Antibody Fv design against a bacterial helix-turn-helix transcriptional regulator

The binder covers a mostly helical surface of a bacterial helix-turn-helix transcriptional regulator. One helix presents valines and a leucine among several arginines, then leads through a short, aspartate-bearing loop into the next helix. All structures and binding effects here are computed, not measured.

Target sequence: MGNGKLKQQFGRRLRVLRVLRDITQEQLAERCGVSVDHLSMLERGINGPSFDLLERLADVLGVRVKEMFDFELLEPREGA

Starting Fv: VH: QVQLQQSGAELVKPGASVKLSCKASGYDDDDDKSYWVKQRPGQGLEWIGEIDFENDETNFNEKFKSKATLTVDKSSSTAYMQLSSLTSEDSAVYYCTRGPPGKYWGQGTLVTVSA VL: DIQMTQSPASLSVSVGETVTITCRASENIDENIAWYQQKQGKSPQLLVYAGDVLDDGVPSRFSGSGSGTQYSLKINSLQSEDFGSYYCQHRDESSLTFGGGTKLEIK

The predicted pose of the binder on its target:
Amino acid sequence: MGNGKLKQQFGRRLRVLRVLRDITQEQLAERCGVSVDHLSMLERGINGPSFDLLERLADVLGVRVKEMFDFELLEPREGA
Amino acid sequence: QVQLQQSGAELVKPGASVKLSCKASGYDDDDDKSYWVKQRPGQGLEWIGEIDFENDETNFNEKFKSKATLTVDKSSSTAYMQLSSLTSEDSAVYYCTRGPPGKYWGQGTLVTVSA
Amino acid sequence: DIQMTQSPASLSVSVGETVTITCRASENIDENIAWYQQKQGKSPQLLVYAGDVLDDGVPSRFSGSGSGTQYSLKINSLQSEDFGSYYCQHRDESSLTFGGGTKLEIK
């Protein structure tokens, strides 16, 4: 298995996109048909989304799937 | 570069109305919201309300719902706030903002209500 | 409505010191929090959003942290340009709330 770097980057990007839409984890989870705990695990980088969930997240957030992986544009590296 | 240019200072009498403007330039997202914030001298920031440039929908802090009226002119990228029935409590600097999460701010408009 | 309780209300500190400003939300806000700096006579400027994301151009001596109901802004090794007022802000689809502010003054 990988070292979890992609899940962590995706989770942080997902949190940013959600916050910029002014919605809670509960609201995003409800609109995507997943539990709040599942969404929390995605944002914390513990789990990754299925392709189906990824499409639903993109639709709800109003972005293309590729924008959900645009990590460097929105998140400066600490200690750089 | 994005700039929000607000209208000039106002000196007005109690009971009057004033209309403030906030014009965006260099801003590419014409479908976002404009937010308005009040700051009395030496005091903190207080949200007044917001208006959506796409559909003109408004959302207000209940405290300001009868005080403020928000409008937009999408073609000029300008937001307006009218303050009515002015009292000395309305003397403040008023800021507009655009761009989530509050990225861009105007320079502020000083309104002074004086008998 | 969600209330944001910010502390301390003011601090007198020297250049080079490290400070922490806190905001407590009345309920879980899921990192829907931003931090602003306002220098005297100027408009507020965004520092941090989404709990811990620095806005472009913000020096790395600023950092945000927290989760749930407790959030902090930390300023390492204060510079002379950092004096002024700081505000936390929470926003959701229905409302926007600022904390009461923290004034940083030169000792």

Binder residues are marked heavy or light and numbered sequentially along each chain, not by an antibody scheme. Each variant is made from and compared with the reference, the best design so far.

1. Light Y49I + light D92E changes a framework tyrosine resting on target L20 and a CDR-L3 aspartate grazing target D22. Under these substitutions, predicted binding is far worse. No reliable pose emerges. Isoleucine may cover the leucine less well than a ring does, though either change could be responsible.

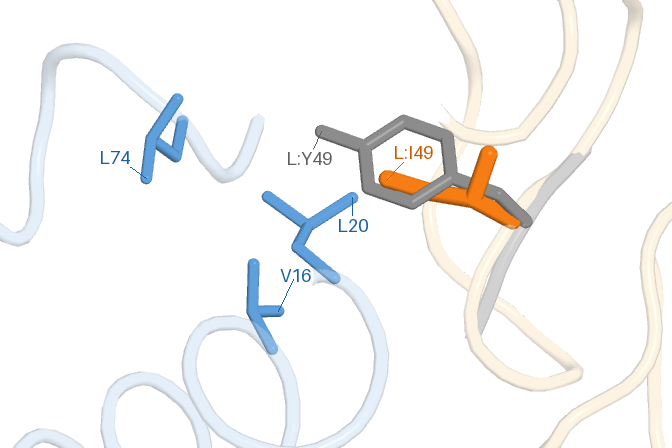
Light Y49I is overlaid on the reference pose, with the old side chain gray, the new one orange and target V16, L20 and L74 blue. Only one of the repeated predictions is pictured each time, with dashes for its possible hydrogen bonds; the text counts only contacts that most of the models share.

2. Light N32G + light Y49W + light D52N + light E93D alters, respectively, a hydrogen bond to the target I23 backbone, the contact with target L20, salt bridges to target R12 and R15, and a salt bridge to target R31. If we introduce these, we expect much looser binding. The model cannot place the Fv with confidence, plausibly because several anchors are disturbed together.

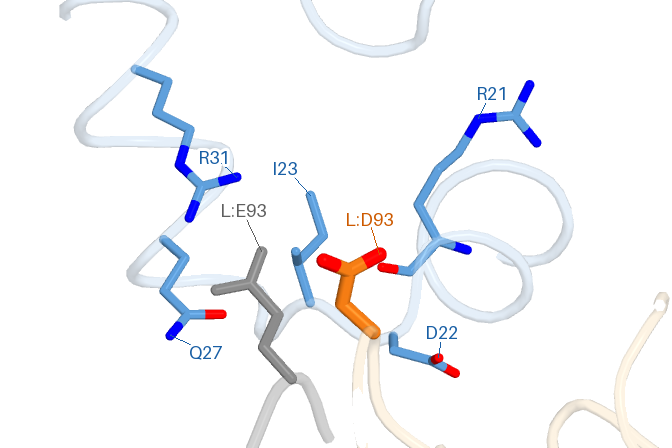
Light E93D is overlaid on the reference pose near target D22, I23 and R31.

3. In heavy E57K + light E31Y + light N32S + light V53T, the heavy position has no lasting contact. Light E31 lies against target R15, light N32 bonds to the target I23 backbone, and light V53 brushes target R12, V16 and L74. What this variant does to predicted binding is reduce it sharply. Its pose is too uncertain to show why.

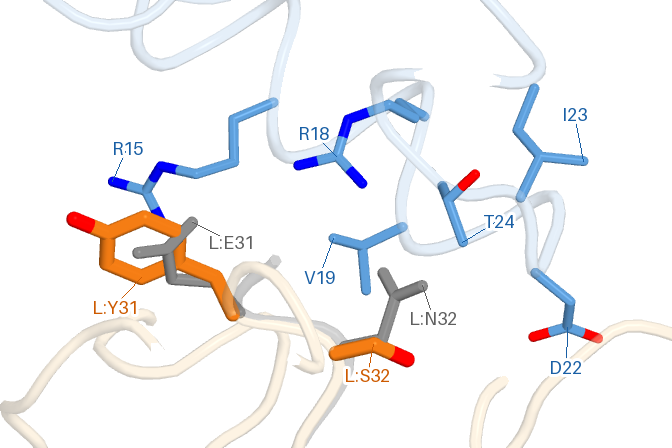
Light N32S + light E31Y is overlaid on the reference pose near target R15, R18 and I23.

4. Heavy E57K + light E31Y repeats part of that set, replacing a noncontacting glutamate and the one against target R15. This variant's predicted affinity is roughly maintained. The tyrosine still meets target R15 and removes a like charge near target E43, while light A50 loses its backbone hydrogen bond to target R15. The previous drop therefore probably involves light N32S, light V53T or both.

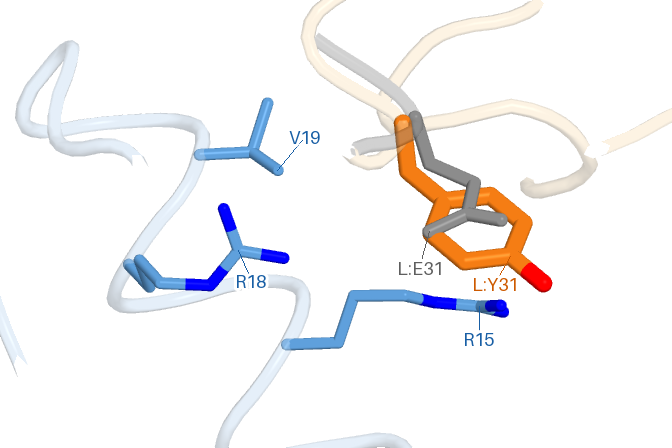
Light E31Y is shown with target R15, R18 and V19.

5. Light Y49E + light D52Y replaces the ring on target L20 and the CDR-L2 aspartate paired with target R12 and R15. Under this pair, modelled binding is far worse. There is no dependable pose, but an acid beside leucine and an uncharged ring between arginines both seem poor matches.

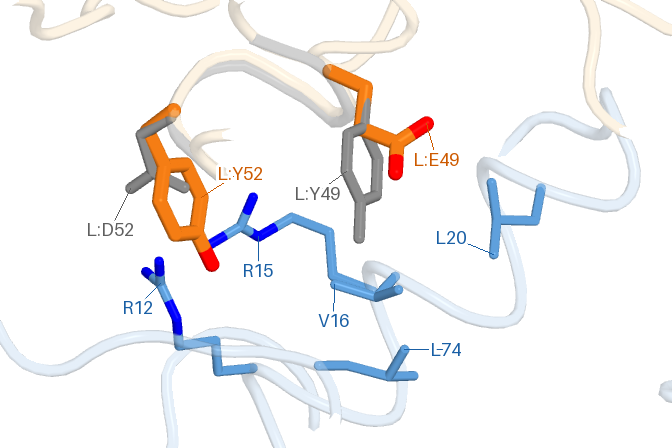
Light D52Y + light Y49E is overlaid on the reference pose near target R12, R15 and L20.

6. Heavy P101V + light A50V changes the CDR-H3 proline touching target L20 and the CDR-L2 alanine nestled against target V16 and V19. If we introduce both, we expect far looser binding. The new contacts are uncertain. A branched valine may crowd the helix where alanine fits, or losing proline may loosen CDR-H3.

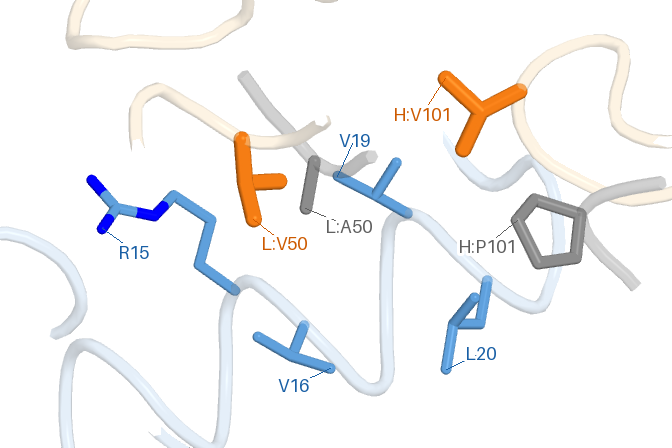
Light A50V + heavy P101V is shown with target V16, V19 and L20.

7. In heavy P101A + light E31Y + light D55E + light R91L, the proline meets target L20, the glutamate meets target R15, the aspartate has no stable partner, and the CDR-L3 arginine pairs with target D22. The predicted effect is to reduce binding greatly. No clear pose results. Light E31Y appears tolerated in variant 4, so the lost salt bridge or proline is the likelier cause.

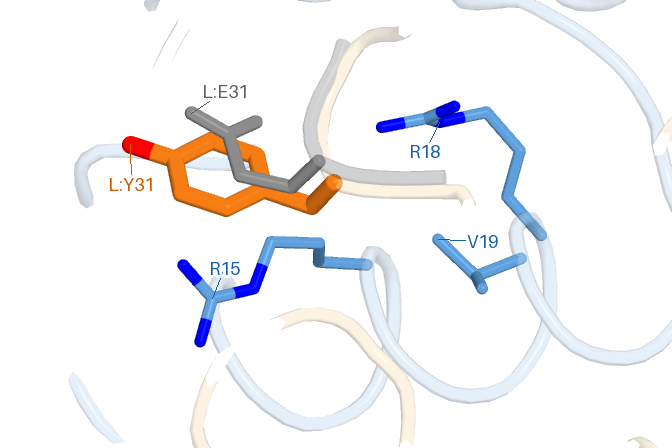
Light E31Y appears beside target R15, R18 and V19.

8. Heavy P101L + light Y49F + light L54D + light E93D changes both residues on target L20, a leucine without steady contact, and the CDR-L3 glutamate reaching target R31. This variant's computed affinity decreases. Its placement is unreliable, so poorer reach by the shorter aspartate is only one possible reason.

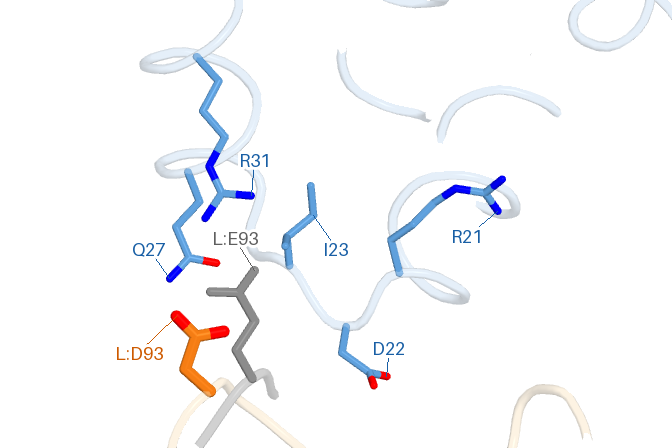
Light E93D is overlaid on the reference pose beside target D22, Q27 and R31.

9. Light E31F + light N32Q changes the CDR-L1 neighbours that touch target R15 and the target I23 backbone. Under this pair, predicted binding is far better, and the variant becomes the reference. Both contacts persist, though hydrogen bonds from light D30 to the target Q25 backbone and from light A50 to target R15 disappear. Relieving repulsion near target E43 may help, but variant 4 does that without gain. Phenylalanine's fit or glutamine's longer reach may therefore matter, and the two cannot be separated.

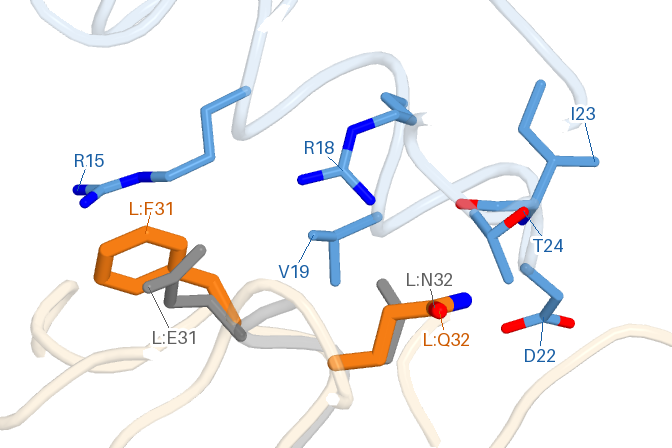
Light N32Q + light E31F is shown with target R15, R18, I23 and T24.

10. Light L54V + light L96K replaces a CDR-L2 leucine now touching target P76 and a CDR-L3 leucine with no persistent contact. If we introduce these, we expect tighter binding, and both are carried forward. The valine lets go of target P76, the lysine forms a salt bridge with target D22, and heavy P100 settles against target L20. The added charge pair is a plausible source of the gain.

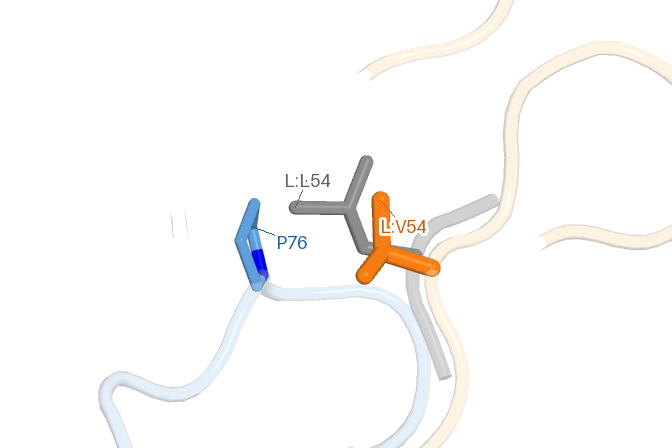
Light L54V is shown with target P76.

11. Heavy P101Y + light F31M + light Y49K + light D52N alters the proline and tyrosine on target L20, the ring on target R15, and the acid bridging target R12 and R15. What this does to modelled binding is reduce it severely. No trustworthy pose is found. Disturbed hydrophobic packing and lost charge pairing could both contribute.

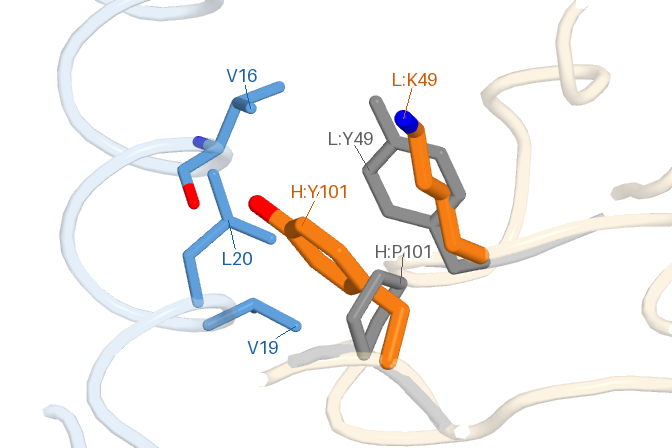
Light Y49K + heavy P101Y is overlaid on the reference pose near target V16, V19 and L20.

12. In heavy D29F + heavy D30T + light D30N + light D55A, only light D30 starts with steady contacts, a backbone hydrogen bond to target R18 and packing against target Q25. Predicted affinity increases, making this the reference. Light N30 keeps those contacts and adds a hydrogen bond to target Q25, while light A55 grazes target E75. The new bond may help, as may shedding negative charge.

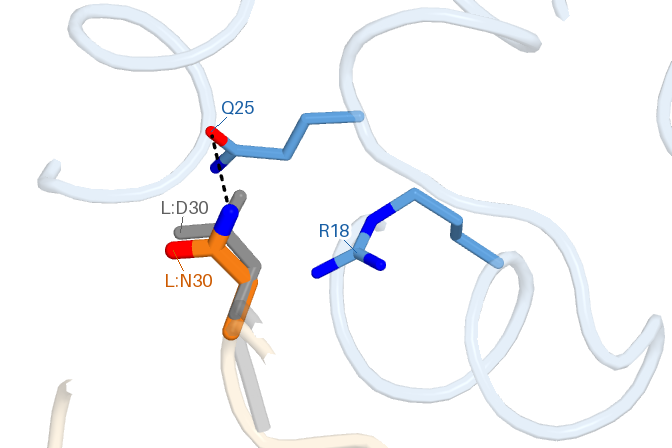
Light D30N is shown with target R18 and Q25.

13. Heavy Y27H + heavy P100T changes a noncontacting CDR-H1 tyrosine and a CDR-H3 proline on target L20. Under these substitutions, predicted binding is essentially unaffected, and the reference stays. Threonine still meets target L20, although heavy P101 loses that contact and light A50 leaves target V16. This packing seems to allow some rearrangement.

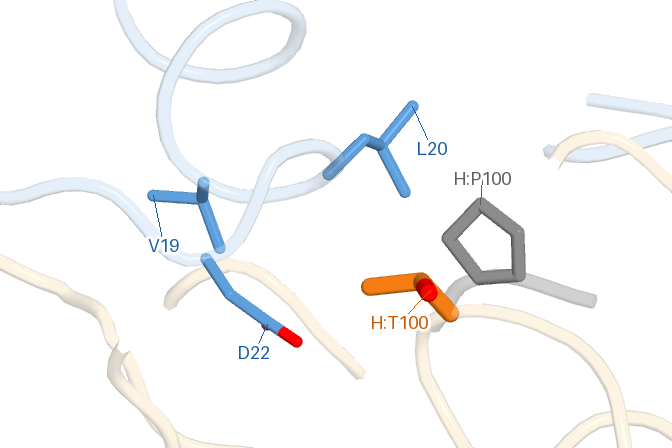
Heavy P100T is shown with target V19, L20 and D22.

14. Heavy Y27N + light Y49R replaces the same CDR-H1 residue and the framework tyrosine, which now lies against target L20 and E75 and hydrogen-bonds to the target L74 backbone. If we introduce both, we expect much looser binding. The pose is unresolved. Since heavy Y27 lacks stable contacts, the likelier cause is arginine beside a hydrophobic patch on an already arginine-rich helix.

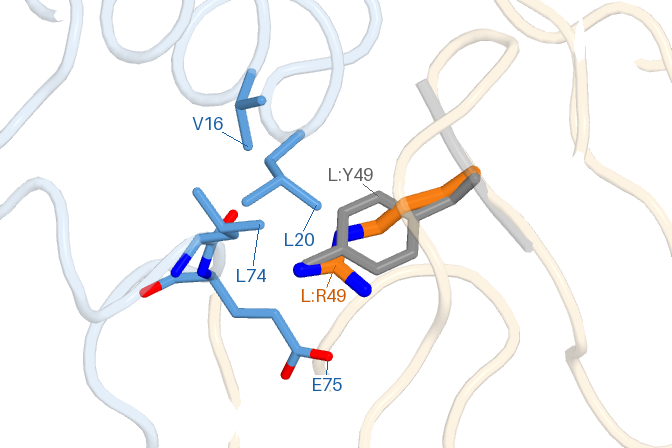
Light Y49R is overlaid on the reference pose near target L20, L74 and E75.

15. Light F31Q + light Q32Y changes the ring on target R15 and a glutamine that now hydrogen-bonds to target R18 and the target I23 backbone while touching target T24. What this variant does to computed binding is reduce it greatly. Its contacts cannot be read reliably. Tyrosine may be too bulky for the glutamine's site, and losing the phenylalanine may add to the cost.

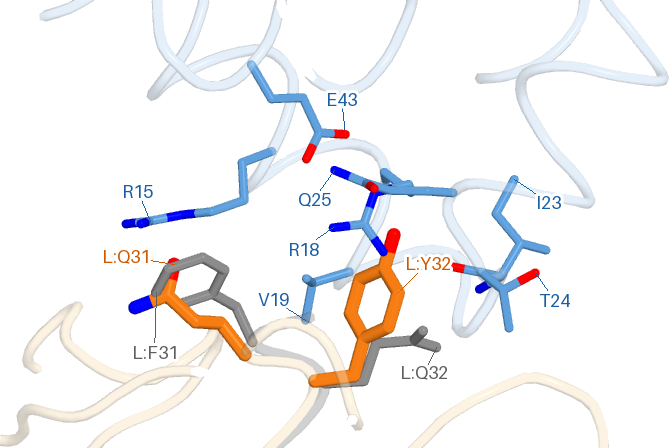
Light Q32Y + light F31Q is overlaid on the reference pose near target R15, R18, I23 and T24.

16. Heavy Y27F + light E93R changes the noncontacting tyrosine and the glutamate that hydrogen-bonds to target Q27 and pairs with target R31. This variant's predicted affinity decreases. Arginine preserves the backbone bond with target D22 and the packing against target I23, but loses the bond to target Q27 and puts a like charge near target R31. That reversal probably explains the decline.

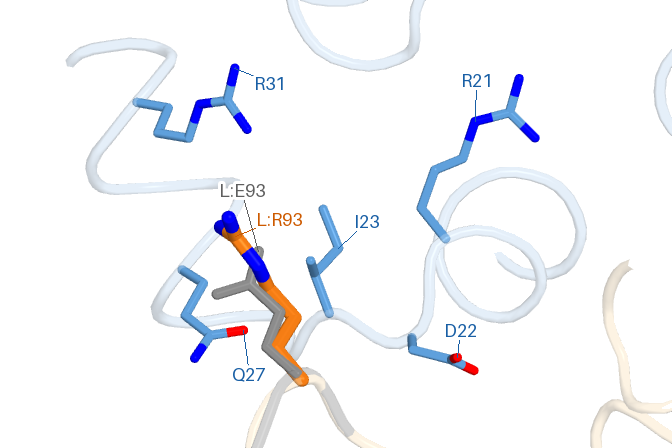
Light E93R is shown with target D22, I23, Q27 and R31.

The best design is variant 12, predicted to bind far better than the start. It carries heavy D29F + heavy D30T + light D30N + light E31F + light N32Q + light L54V + light D55A + light L96K.

Final Fv: VH: QVQLQQSGAELVKPGASVKLSCKASGYDFTDDKSYWVKQRPGQGLEWIGEIDFENDETNFNEKFKSKATLTVDKSSSTAYMQLSSLTSEDSAVYYCTRGPPGKYWGQGTLVTVSA VL: DIQMTQSPASLSVSVGETVTITCRASENINFQIAWYQQKQGKSPQLLVYAGDVVADGVPSRFSGSGSGTQYSLKINSLQSEDFGSYYCQHRDESSKTFGGGTKLEIK

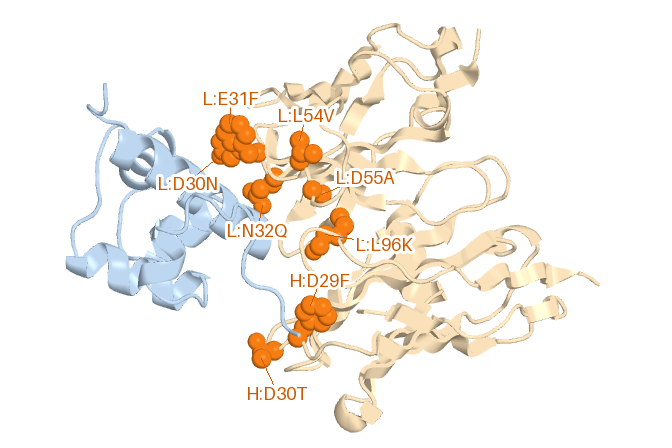
The final complex shows the target in pale blue, the binder in pale orange and the side chains that differ from the start as orange spheres.

The predictions favor an interface carried mainly by the light chain. Target V16, V19 and L20 suit nonpolar cover from aromatic light Y49, small light A50 and heavy P100 and P101, with threonine apparently tolerated at heavy 100. Around that patch, opposite charges pair up: light D52 with target R12 and R15, light E93 with target R31, light R91 and K96 with target D22, and heavy K103 with target E75. In CDR-L1, the favored arrangement is light F31 against target R15, flanked by the hydrogen-bonding amides of light N30 and Q32.

The predictions argue against charge at light 49, extra bulk at light 50, neutralizing light 52 or 91, a positive residue at light 93, and giving up the amide at light 32. Every variant combines substitutions, so these preferences for single positions remain inferences.